# Designing a minibinder against a DUF3013 family protein

A tyrosine set in a β-strand, with acidic residues following it in the chain, is the landmark of this site on a DUF3013 family protein from *Lactobacillus selangorensis*. Nearby lie an acidic loop and a patch of aliphatic and aromatic side chains. The binder is a 68-residue minibinder that faces the site mainly with its own strands.

Target sequence: MAIKMKETILDALDRGMDDLTFGGELAVNWDKEARVFELDFTLEAENAHQIEVEDQGGHLNDGGKLTYEDSVLFYDETHLNGEDYADNYLTVIPFQGRKGIKKYVLDGFFKYFEDVLADGESDLMDFLDVDETDDTFLMHWDEKKFQAVLEHEPQSNERYLYPSY

Starting binder: MEKVEVKGYEIEVVNLVPIKRSDDEDGEIKYLVIIKIREGGLPIKRIEVEVRNSEELKKVVEEIAKLL

Modelled complex:
Amino acid sequence: MAIKMKETILDALDRGMDDLTFGGELAVNWDKEARVFELDFTLEAENAHQIEVEDQGGHLNDGGKLTYEDSVLFYDETHLNGEDYADNYLTVIPFQGRKGIKKYVLDGFFKYFEDVLADGESDLMDFLDVDETDDTFLMHWDEKKFQAVLEHEPQSNERYLYPSY
Amino acid sequence: MEKVEVKGYEIEVVNLVPIKRSDDEDGEIKYLVIIKIREGGLPIKRIEVEVRNSEELKKVVEEIAKLL
């Protein structure tokens, strides 16, 4: 008899991060009390002007590289309303308690996220090359594009489950 | 600088975004900093400030900590 091990949201997040063609930092943090996973990422870009800023206790500029950090919240919608926190994240994605998340949602997330990361790296480089700007750099998550990606995923009821602990 | 814990809160510096202006003082770069204050693992407040260097950033974080 073969026992099929169910893959968890955490397993799928780890695999998705490993599979991304992304040169920056990626990390996932599981907050068991809040029932959330926070996917943190760091974009890196060359500082086109090569301006180094020395500080008195650390570095804000690392030898011609600049970094931009952001994150995605995966939340248990039976436990909290992720939209209350949305201003603090690139996007917020619900899952359903112990049932976890439909596989096509998380798989489609990584497909769209790879595009978002690539566009973000390009946009950060372009922002740094501009001689004059009064605005800040922001990552952009387009919900319509995300939904379009999900529509092209194989639609099934299979789920990545919430981990046991 | 990662996280500073104060009285059950976490103060986290999450973004440093360079600000360039053509007429700024001889190439001085400032940074827009986004600071999140977390309670119970979730961010409850977002603060935006401008700093010139890490010393100013440390002072801002210290002032926030005093207010908590």

All structures and effects described here are predictions from models, and none has been checked by experiment. Each design mutates the best binder found so far, called the working design, and is compared with it.

## The central strands and their flanks

The first design changes binder asparagine 15 to tyrosine. Asn15, in the binder's second strand, rests against target Tyr68 and Glu69 and hydrogen-bonds to the Glu69 backbone. The change is predicted to hurt binding and is discarded. The model cannot place the variant reliably, but a plausible explanation is that the ring is too bulky to sit so near the target's backbone.

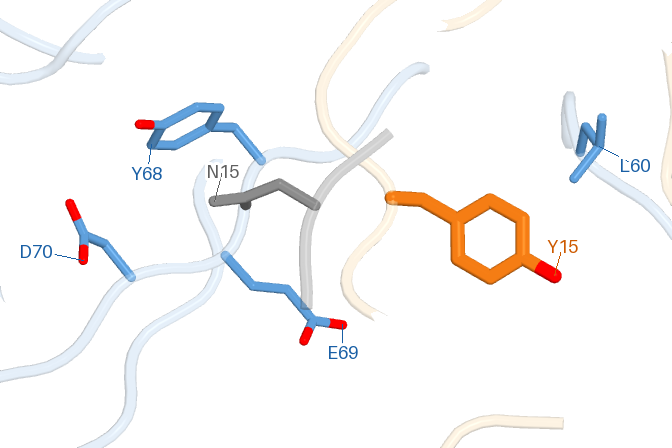
Asparagine 15 to tyrosine, overlaid on the earlier pose beside target Tyr68 and Glu69, with the old side chain gray, the new one orange and target residues blue. Dashes in these pictures mark polar contacts in a single prediction; a bond that most other predictions lack is treated as absent in the text.

In the fourth strand, lysine 45, which only grazes target Asn88, is changed to isoleucine. Modelled with the target, this variant appears to be a stronger binder, and it becomes the working design. Ile45 is just as peripheral, but neighbouring binder Arg46 now packs against Asn88. Any benefit is probably indirect, perhaps because β-branched residues favor strands.

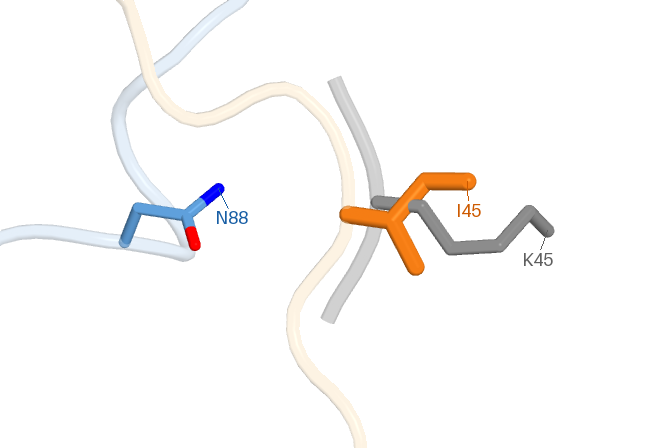
Lysine 45 to isoleucine, near target Asn88.

Binder Tyr31, in the third strand, lies against target Val53. Following the mutation of tyrosine 31 to arginine, predicted binding is weaker, so tyrosine stays. The binder shifts, and the arginine packs on target Leu60 and hydrogen-bonds to Asn61. A flexible, charged side chain may cover this nonpolar surface less well than a ring.

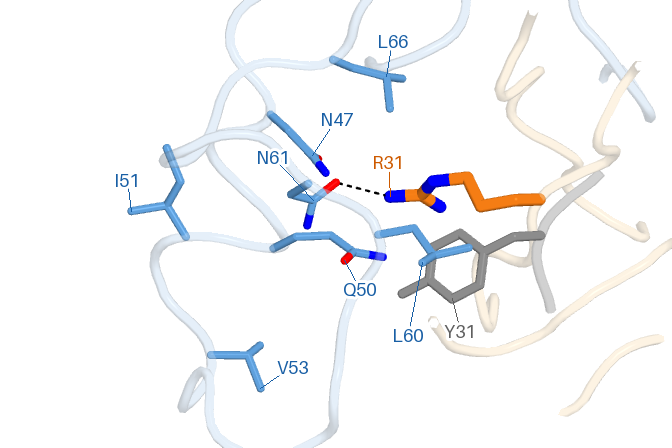
Tyrosine 31 to arginine, with target Val53, Leu60 and Asn61.

Consider next valine 17 to isoleucine, at a second-strand position that contacts target Tyr68 and Phe127. Predicted affinity rises, and the mutation is carried forward. Ile17 keeps those partners and also reaches target Phe137. Binder Ile19 now meets Phe127, while Lys20 packs on target Glu132 and forms a backbone hydrogen bond with Thr133. The extra methyl group likely fills the aromatic cluster better while preserving a shape suited to a strand.

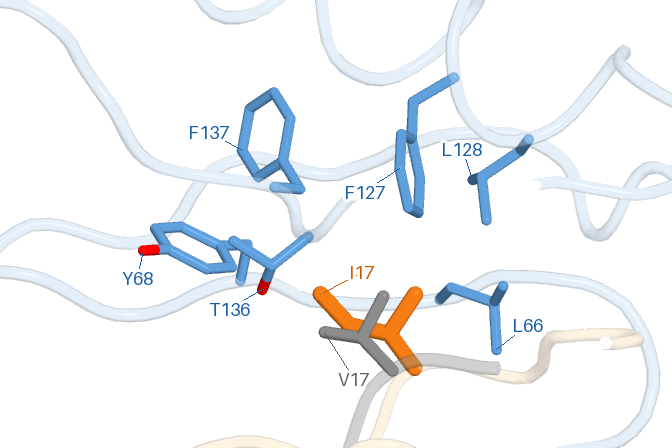
Valine 17 to isoleucine, among target Tyr68, Phe127 and Phe137.

## The acidic loop and its surroundings

Arginine 21, in the binder loop after the second strand, is changed to proline. Arg21 hydrogen-bonds to the backbone of target Thr133 and Asp135 and lies against Asp134. The computed outcome is negative for binding, and the mutation is dropped. Pro21 finds no lasting partner, and binder Lys20 and Ser22 lose their hold on the target loop, although contacts form with target His49, Ile51 and Val53. Losing arginine's long hydrogen-bond donor probably loosens the whole segment.

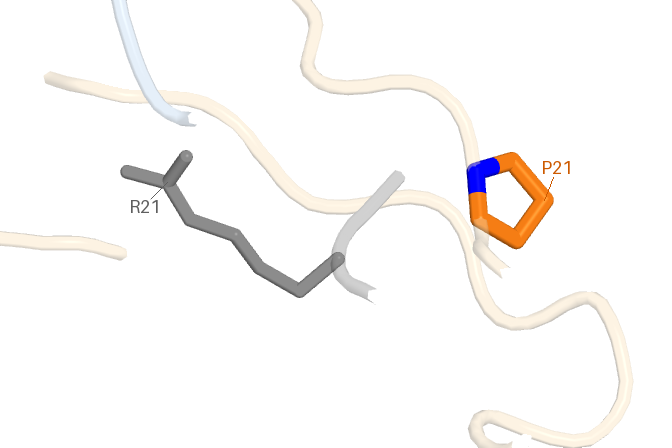
Arginine 21 to proline, with the previous binder overlaid on the new pose and no target residue close enough to draw.

Glutamate 48, a fourth-strand residue that hydrogen-bonds to target Thr136, is changed to glutamine. This is predicted to weaken binding and is not kept. Gln48 hardly reaches Thr136, and new hydrogen bonds from binder Arg21 and Arg46 do not compensate. In this arrangement the carboxylate may be a better acceptor for the threonine than the amide.

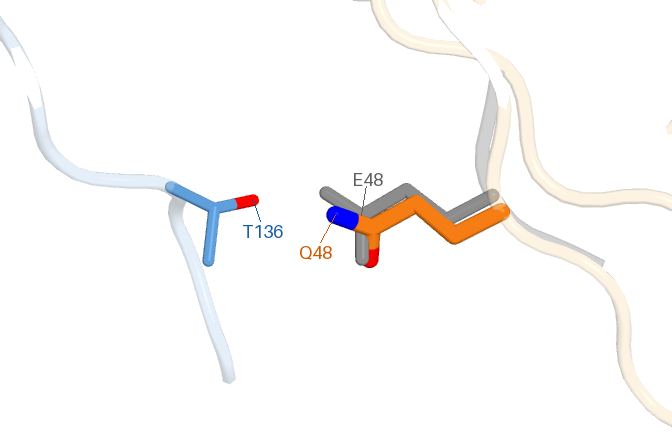
Glutamate 48 to glutamine, beside target Thr136.

## Across the binder's sheet

One design combines leucine 16 to isoleucine with leucine 42 to glutamine. Binder Leu16 rests on target Leu60, while Leu42, in the fourth strand, packs against target Ala34 and Tyr85. The modelled variant appears to be a much weaker binder, and both mutations are discarded. In a shifted pose, Ile16 retains Leu60 and pairs with the Glu69 backbone, but Gln42 has no stable contact, and binder Ile17 and Ile19 leave Phe127. A polar amide probably suits the nonpolar patch poorly, though the two effects cannot be separated.

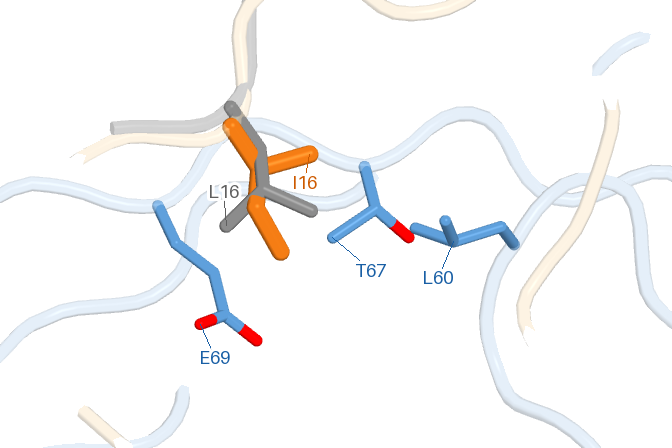
Leucine 16 to isoleucine, with the previous binder overlaid on the new pose near target Leu60, Thr67 and Glu69.

Another pairs asparagine 15 to threonine with serine 22 to alanine. Asn15 contacts target Tyr68 and the Glu69 backbone, and Ser22 packs on Glu132 and hydrogen-bonds to Asp134. Following these mutations, the binder is expected to bind about as strongly as before, and the working design stands. Both positions keep their packing but lose their hydrogen bonds. New backbone bonds, from binder Val14 to target Glu69 and from Leu16 to Thr67, may offset the loss.

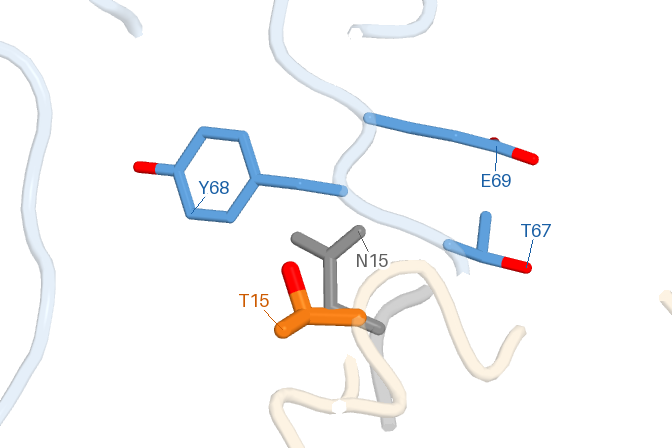
Asparagine 15 to threonine, alongside target Thr67, Tyr68 and Glu69.

Glutamate 48, the hydrogen-bond partner of target Thr136, is now changed to valine. Predicted affinity falls sharply, and glutamate is retained. No reliable complex emerges. Valine cannot make the side-chain hydrogen bond and may be too short to find another contact, though this hardly explains the size of the effect.

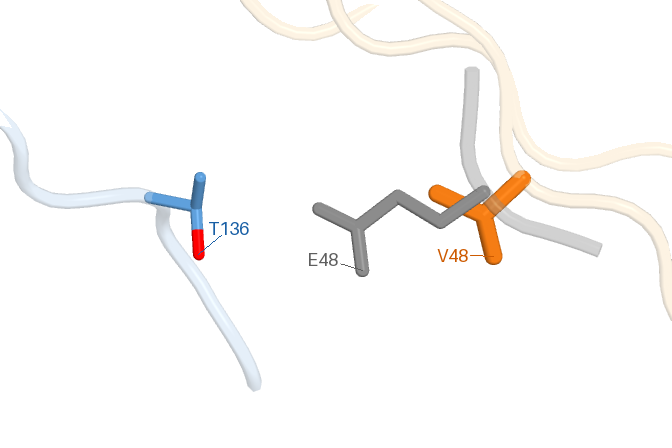
Glutamate 48 to valine, near target Thr136.

Leucine 42 to isoleucine rearranges the side chain that lies against target Ala34 and Tyr85. The computed outcome is strongly negative for binding, so leucine stays. Here too the binder's placement is uncertain. Since the two residues are isomers, the patch seems sensitive to shape, with leucine's more distant branch point perhaps fitting better.

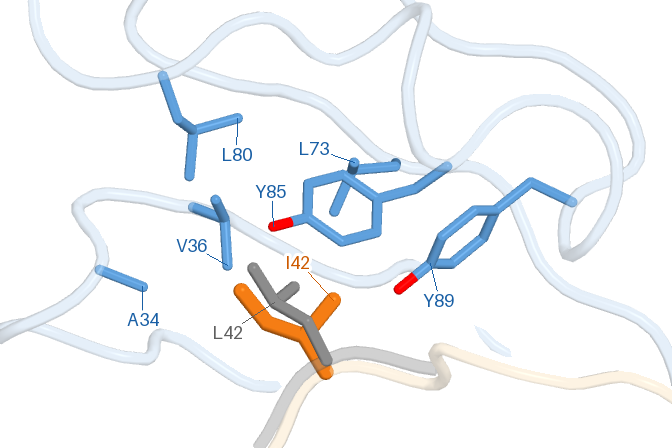
Leucine 42 to isoleucine, at the patch formed by target Ala34, Val36, Leu73 and Tyr85.

Valine 14 to asparagine and asparagine 15 to arginine are made together. Val14 only brushes target Glu69, whereas Asn15 bonds to its backbone and packs on Tyr68. The pair is predicted to hurt binding greatly and is rejected. Both new residues make only glancing contact, the binder moves, and Ile17 and Ile19 lose target Phe127. As with tyrosine, a large residue at position 15 may fit badly, although the mutation at 14 could also contribute.

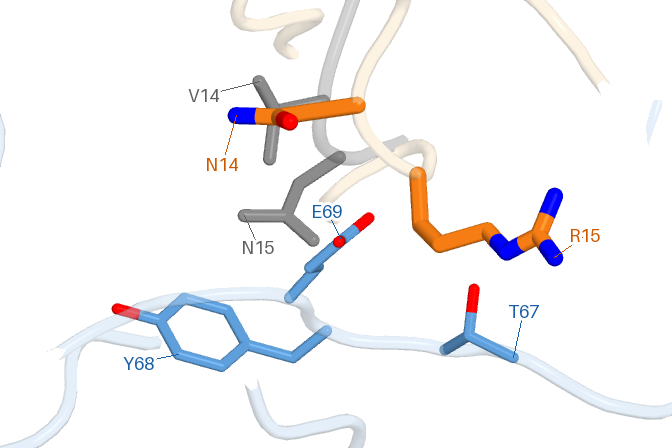
Valine 14 to asparagine and asparagine 15 to arginine, facing target Thr67, Tyr68 and Glu69.

## The binder's loops and the nonpolar patch

Glycine 41, a loop residue that skims target Asp31, is changed to glutamate. The modelled variant seems a weaker binder and is set aside. Glu41 packs against Asp31, and binder Leu42 loses target Ala34. Bringing like charges together, or removing glycine's flexibility, may pull the leucine out of position.

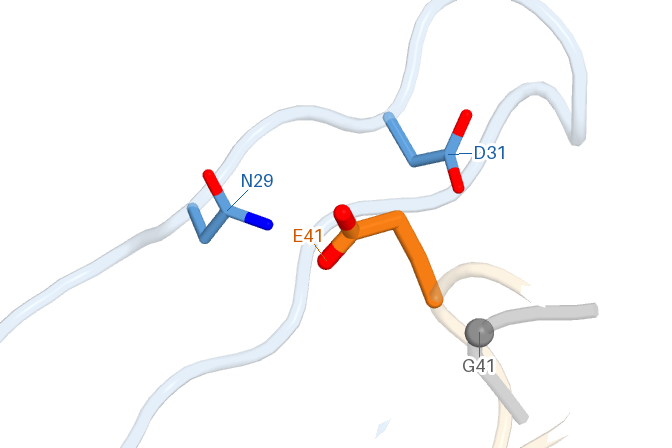
Glycine 41 to glutamate, near target Asn29 and Asp31.

Binder Asn53, just before the helix, has no persistent target contact. Following the mutation of asparagine 53 to arginine, predicted binding weakens, and asparagine is kept. Arg53 brushes target Gly58 and Leu60, while binder Arg21 and Ser22 lose contacts with the acidic loop. The local contacts do not explain this indirect effect.

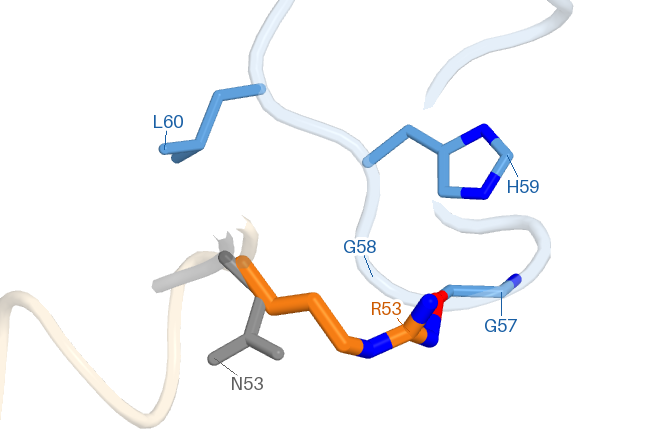
Asparagine 53 to arginine, beside target Gly58 and Leu60.

Leucine 42 to phenylalanine places a ring where the leucine meets target Ala34 and Tyr85. Predicted affinity is far lower, and the working design is unchanged. Phe42 keeps Tyr85 and reaches Val36 and Leu73, but leaves Ala34. Together with isoleucine, this suggests that the patch selects for leucine's shape, and that hydrophobicity alone is insufficient.

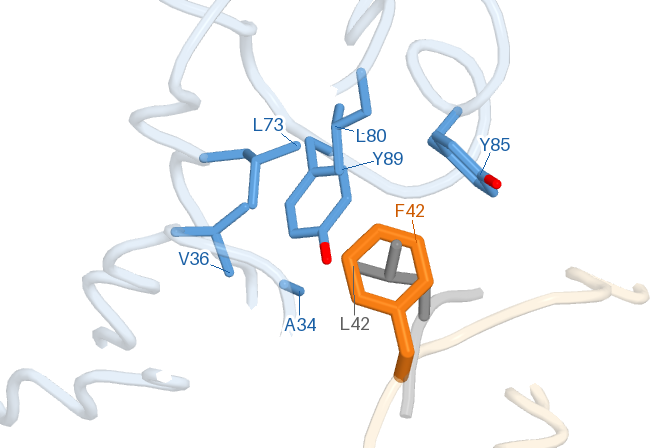
Leucine 42 to phenylalanine, among target Ala34, Val36, Leu73 and Tyr85.

Arginine 21 to serine shortens the residue that contacts target Thr133, Asp134 and Asp135. The computed outcome is unfavorable for binding, and arginine remains. Ser21 holds no steady contact, the pose changes, and binder Lys20 loses its backbone bond to Thr133, while Leu16 leaves target Leu60. Because serine and proline both fare worse, the missing arginine is a likelier cause than proline's rigidity alone.

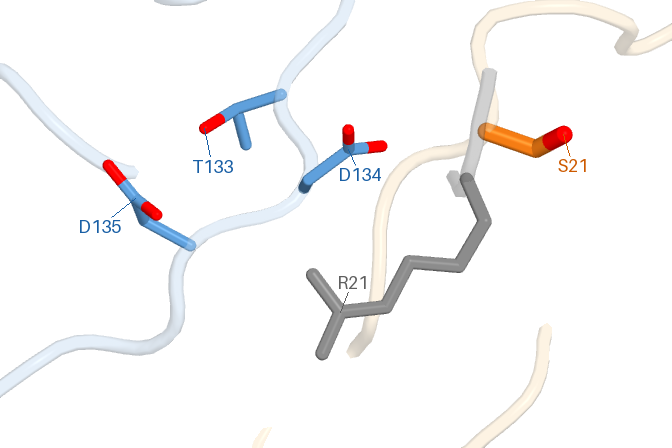
Arginine 21 to serine, next to target Thr133, Asp134 and Asp135.

## Around Asn88, Glu132 and Thr136

Leucine 32 to valine is combined with proline 43 to valine. Binder Leu32, in the third strand, packs on target Thr136. Pro43, in the fourth, packs on Asn88 and Tyr89 and hydrogen-bonds to Asn88 through its backbone. The pair is predicted to help binding, and both mutations enter the working design. The valines preserve these contacts, and the Val43 backbone also bonds to Tyr89. Binder Leu42 reaches target Leu73, Arg21 bonds to the Asp134 backbone, and Lys36 exchanges its bond to Asn88 for a salt bridge with Asp70. Valine suits strands and supplies the backbone NH that proline lacks, which may matter, but neither mutation is tested alone.

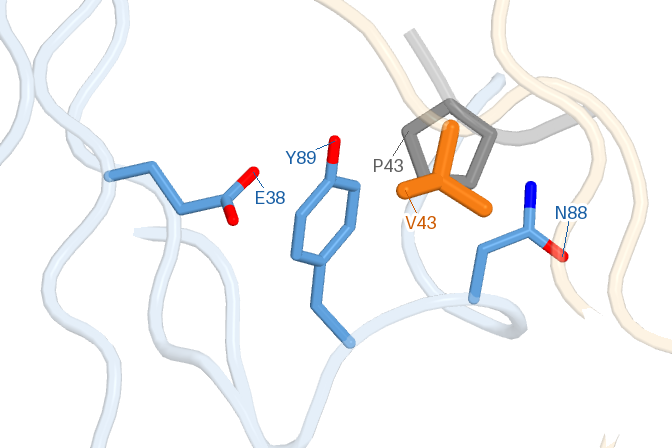
Proline 43 to valine, with target Glu38, Asn88 and Tyr89.

Serine 22, which packs on target Glu132 and hydrogen-bonds to Asp134, is changed to glutamate. The modelled variant seems no different as a binder and is not adopted. Glu22 keeps the packing but trades the hydrogen bonds for a like charge near Asp134. The position may be exposed enough for water to screen the repulsion.

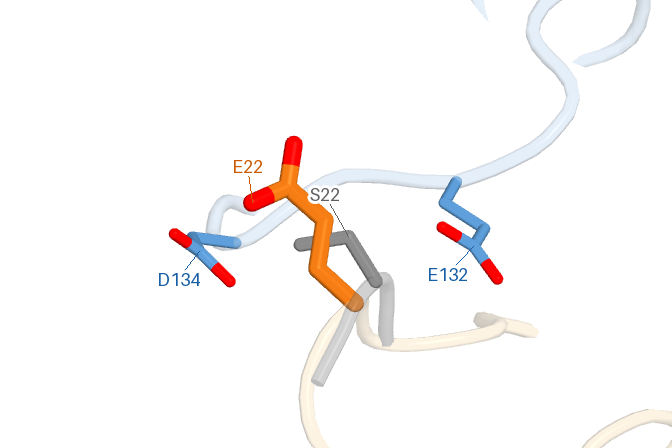
Serine 22 to glutamate, near target Glu132 and Asp134.

Isoleucine 45 to lysine restores the starting residue at a position that only grazes target Asn88. Predicted binding is about as strong as before, and isoleucine stays in the working design. Lysine is equally peripheral. The earlier advantage of isoleucine therefore seems to depend on the surrounding sequence.

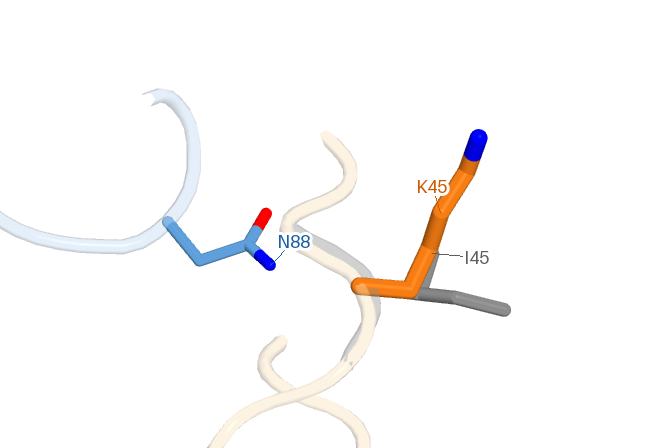
Isoleucine 45 to lysine, near target Asn88.

Consider isoleucine 29 to glutamate together with glutamate 48 to leucine. Binder Ile29, in a loop, brushes target Glu52, and Glu48 now makes only slight contact with Thr136. Predicted affinity is neither raised nor lowered, and the pair is not carried forward. Glu29 finds no stable partner, whereas Leu48 packs on target Leu138. Binder Arg46 gains a salt bridge to Asp70, and Ser22 loses its bonds to Asp134. Replacing Glu48 may cost less once its hydrogen bond has lapsed, and leucine reaches a new partner, though the accompanying mutation clouds the comparison.

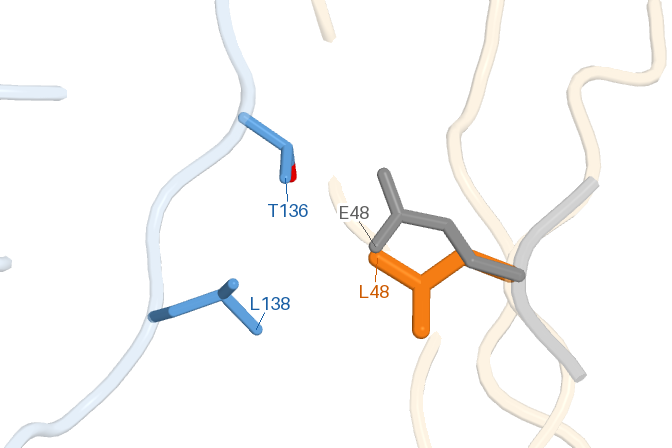
Glutamate 48 to leucine, beside target Thr136 and Leu138.

## What the target asks of a binder

The best design carries lysine 45 to isoleucine, valine 17 to isoleucine, leucine 32 to valine and proline 43 to valine. It is predicted to bind far better than the starting binder, with a confidently modelled interface.

Final binder: MEKVEVKGYEIEVVNLIPIKRSDDEDGEIKYVVIIKIREGGLVIIRIEVEVRNSEELKKVVEEIAKLL

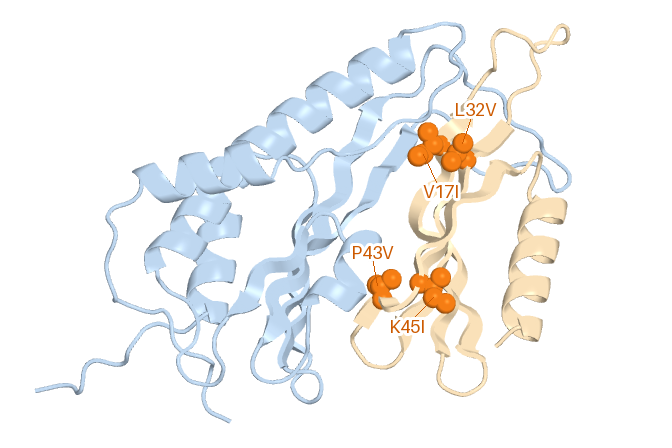
The final complex, with the target pale blue, the binder pale orange and side chains that differ from the start shown as orange spheres.

The predictions favor closely fitted aliphatic side chains at binder positions 17 and 42: isoleucine against target Tyr68 and Phe127, and leucine against Ala34, Val36, Leu73 and Tyr85. They also favor a compact polar residue at 15 beside the target strand, arginine at 21 against the acidic loop, and tyrosine over arginine at 31. Valines at 32 and 43 are favored as a pair, with the backbone at 43 bonding to target Asn88 and Tyr89. In the final model, binder Lys36 and Arg38 complement target Asp70 and Glu38.

Positions 22 and 45 appear more tolerant, while glutamate at 48 seems to matter chiefly when it bonds to target Thr136. The models argue against bulky residues at 15, short ones at 21, glutamate at 41 and arginine at 53. Above all, they argue against replacing Leu42, where even an isomer brings a large predicted loss of binding.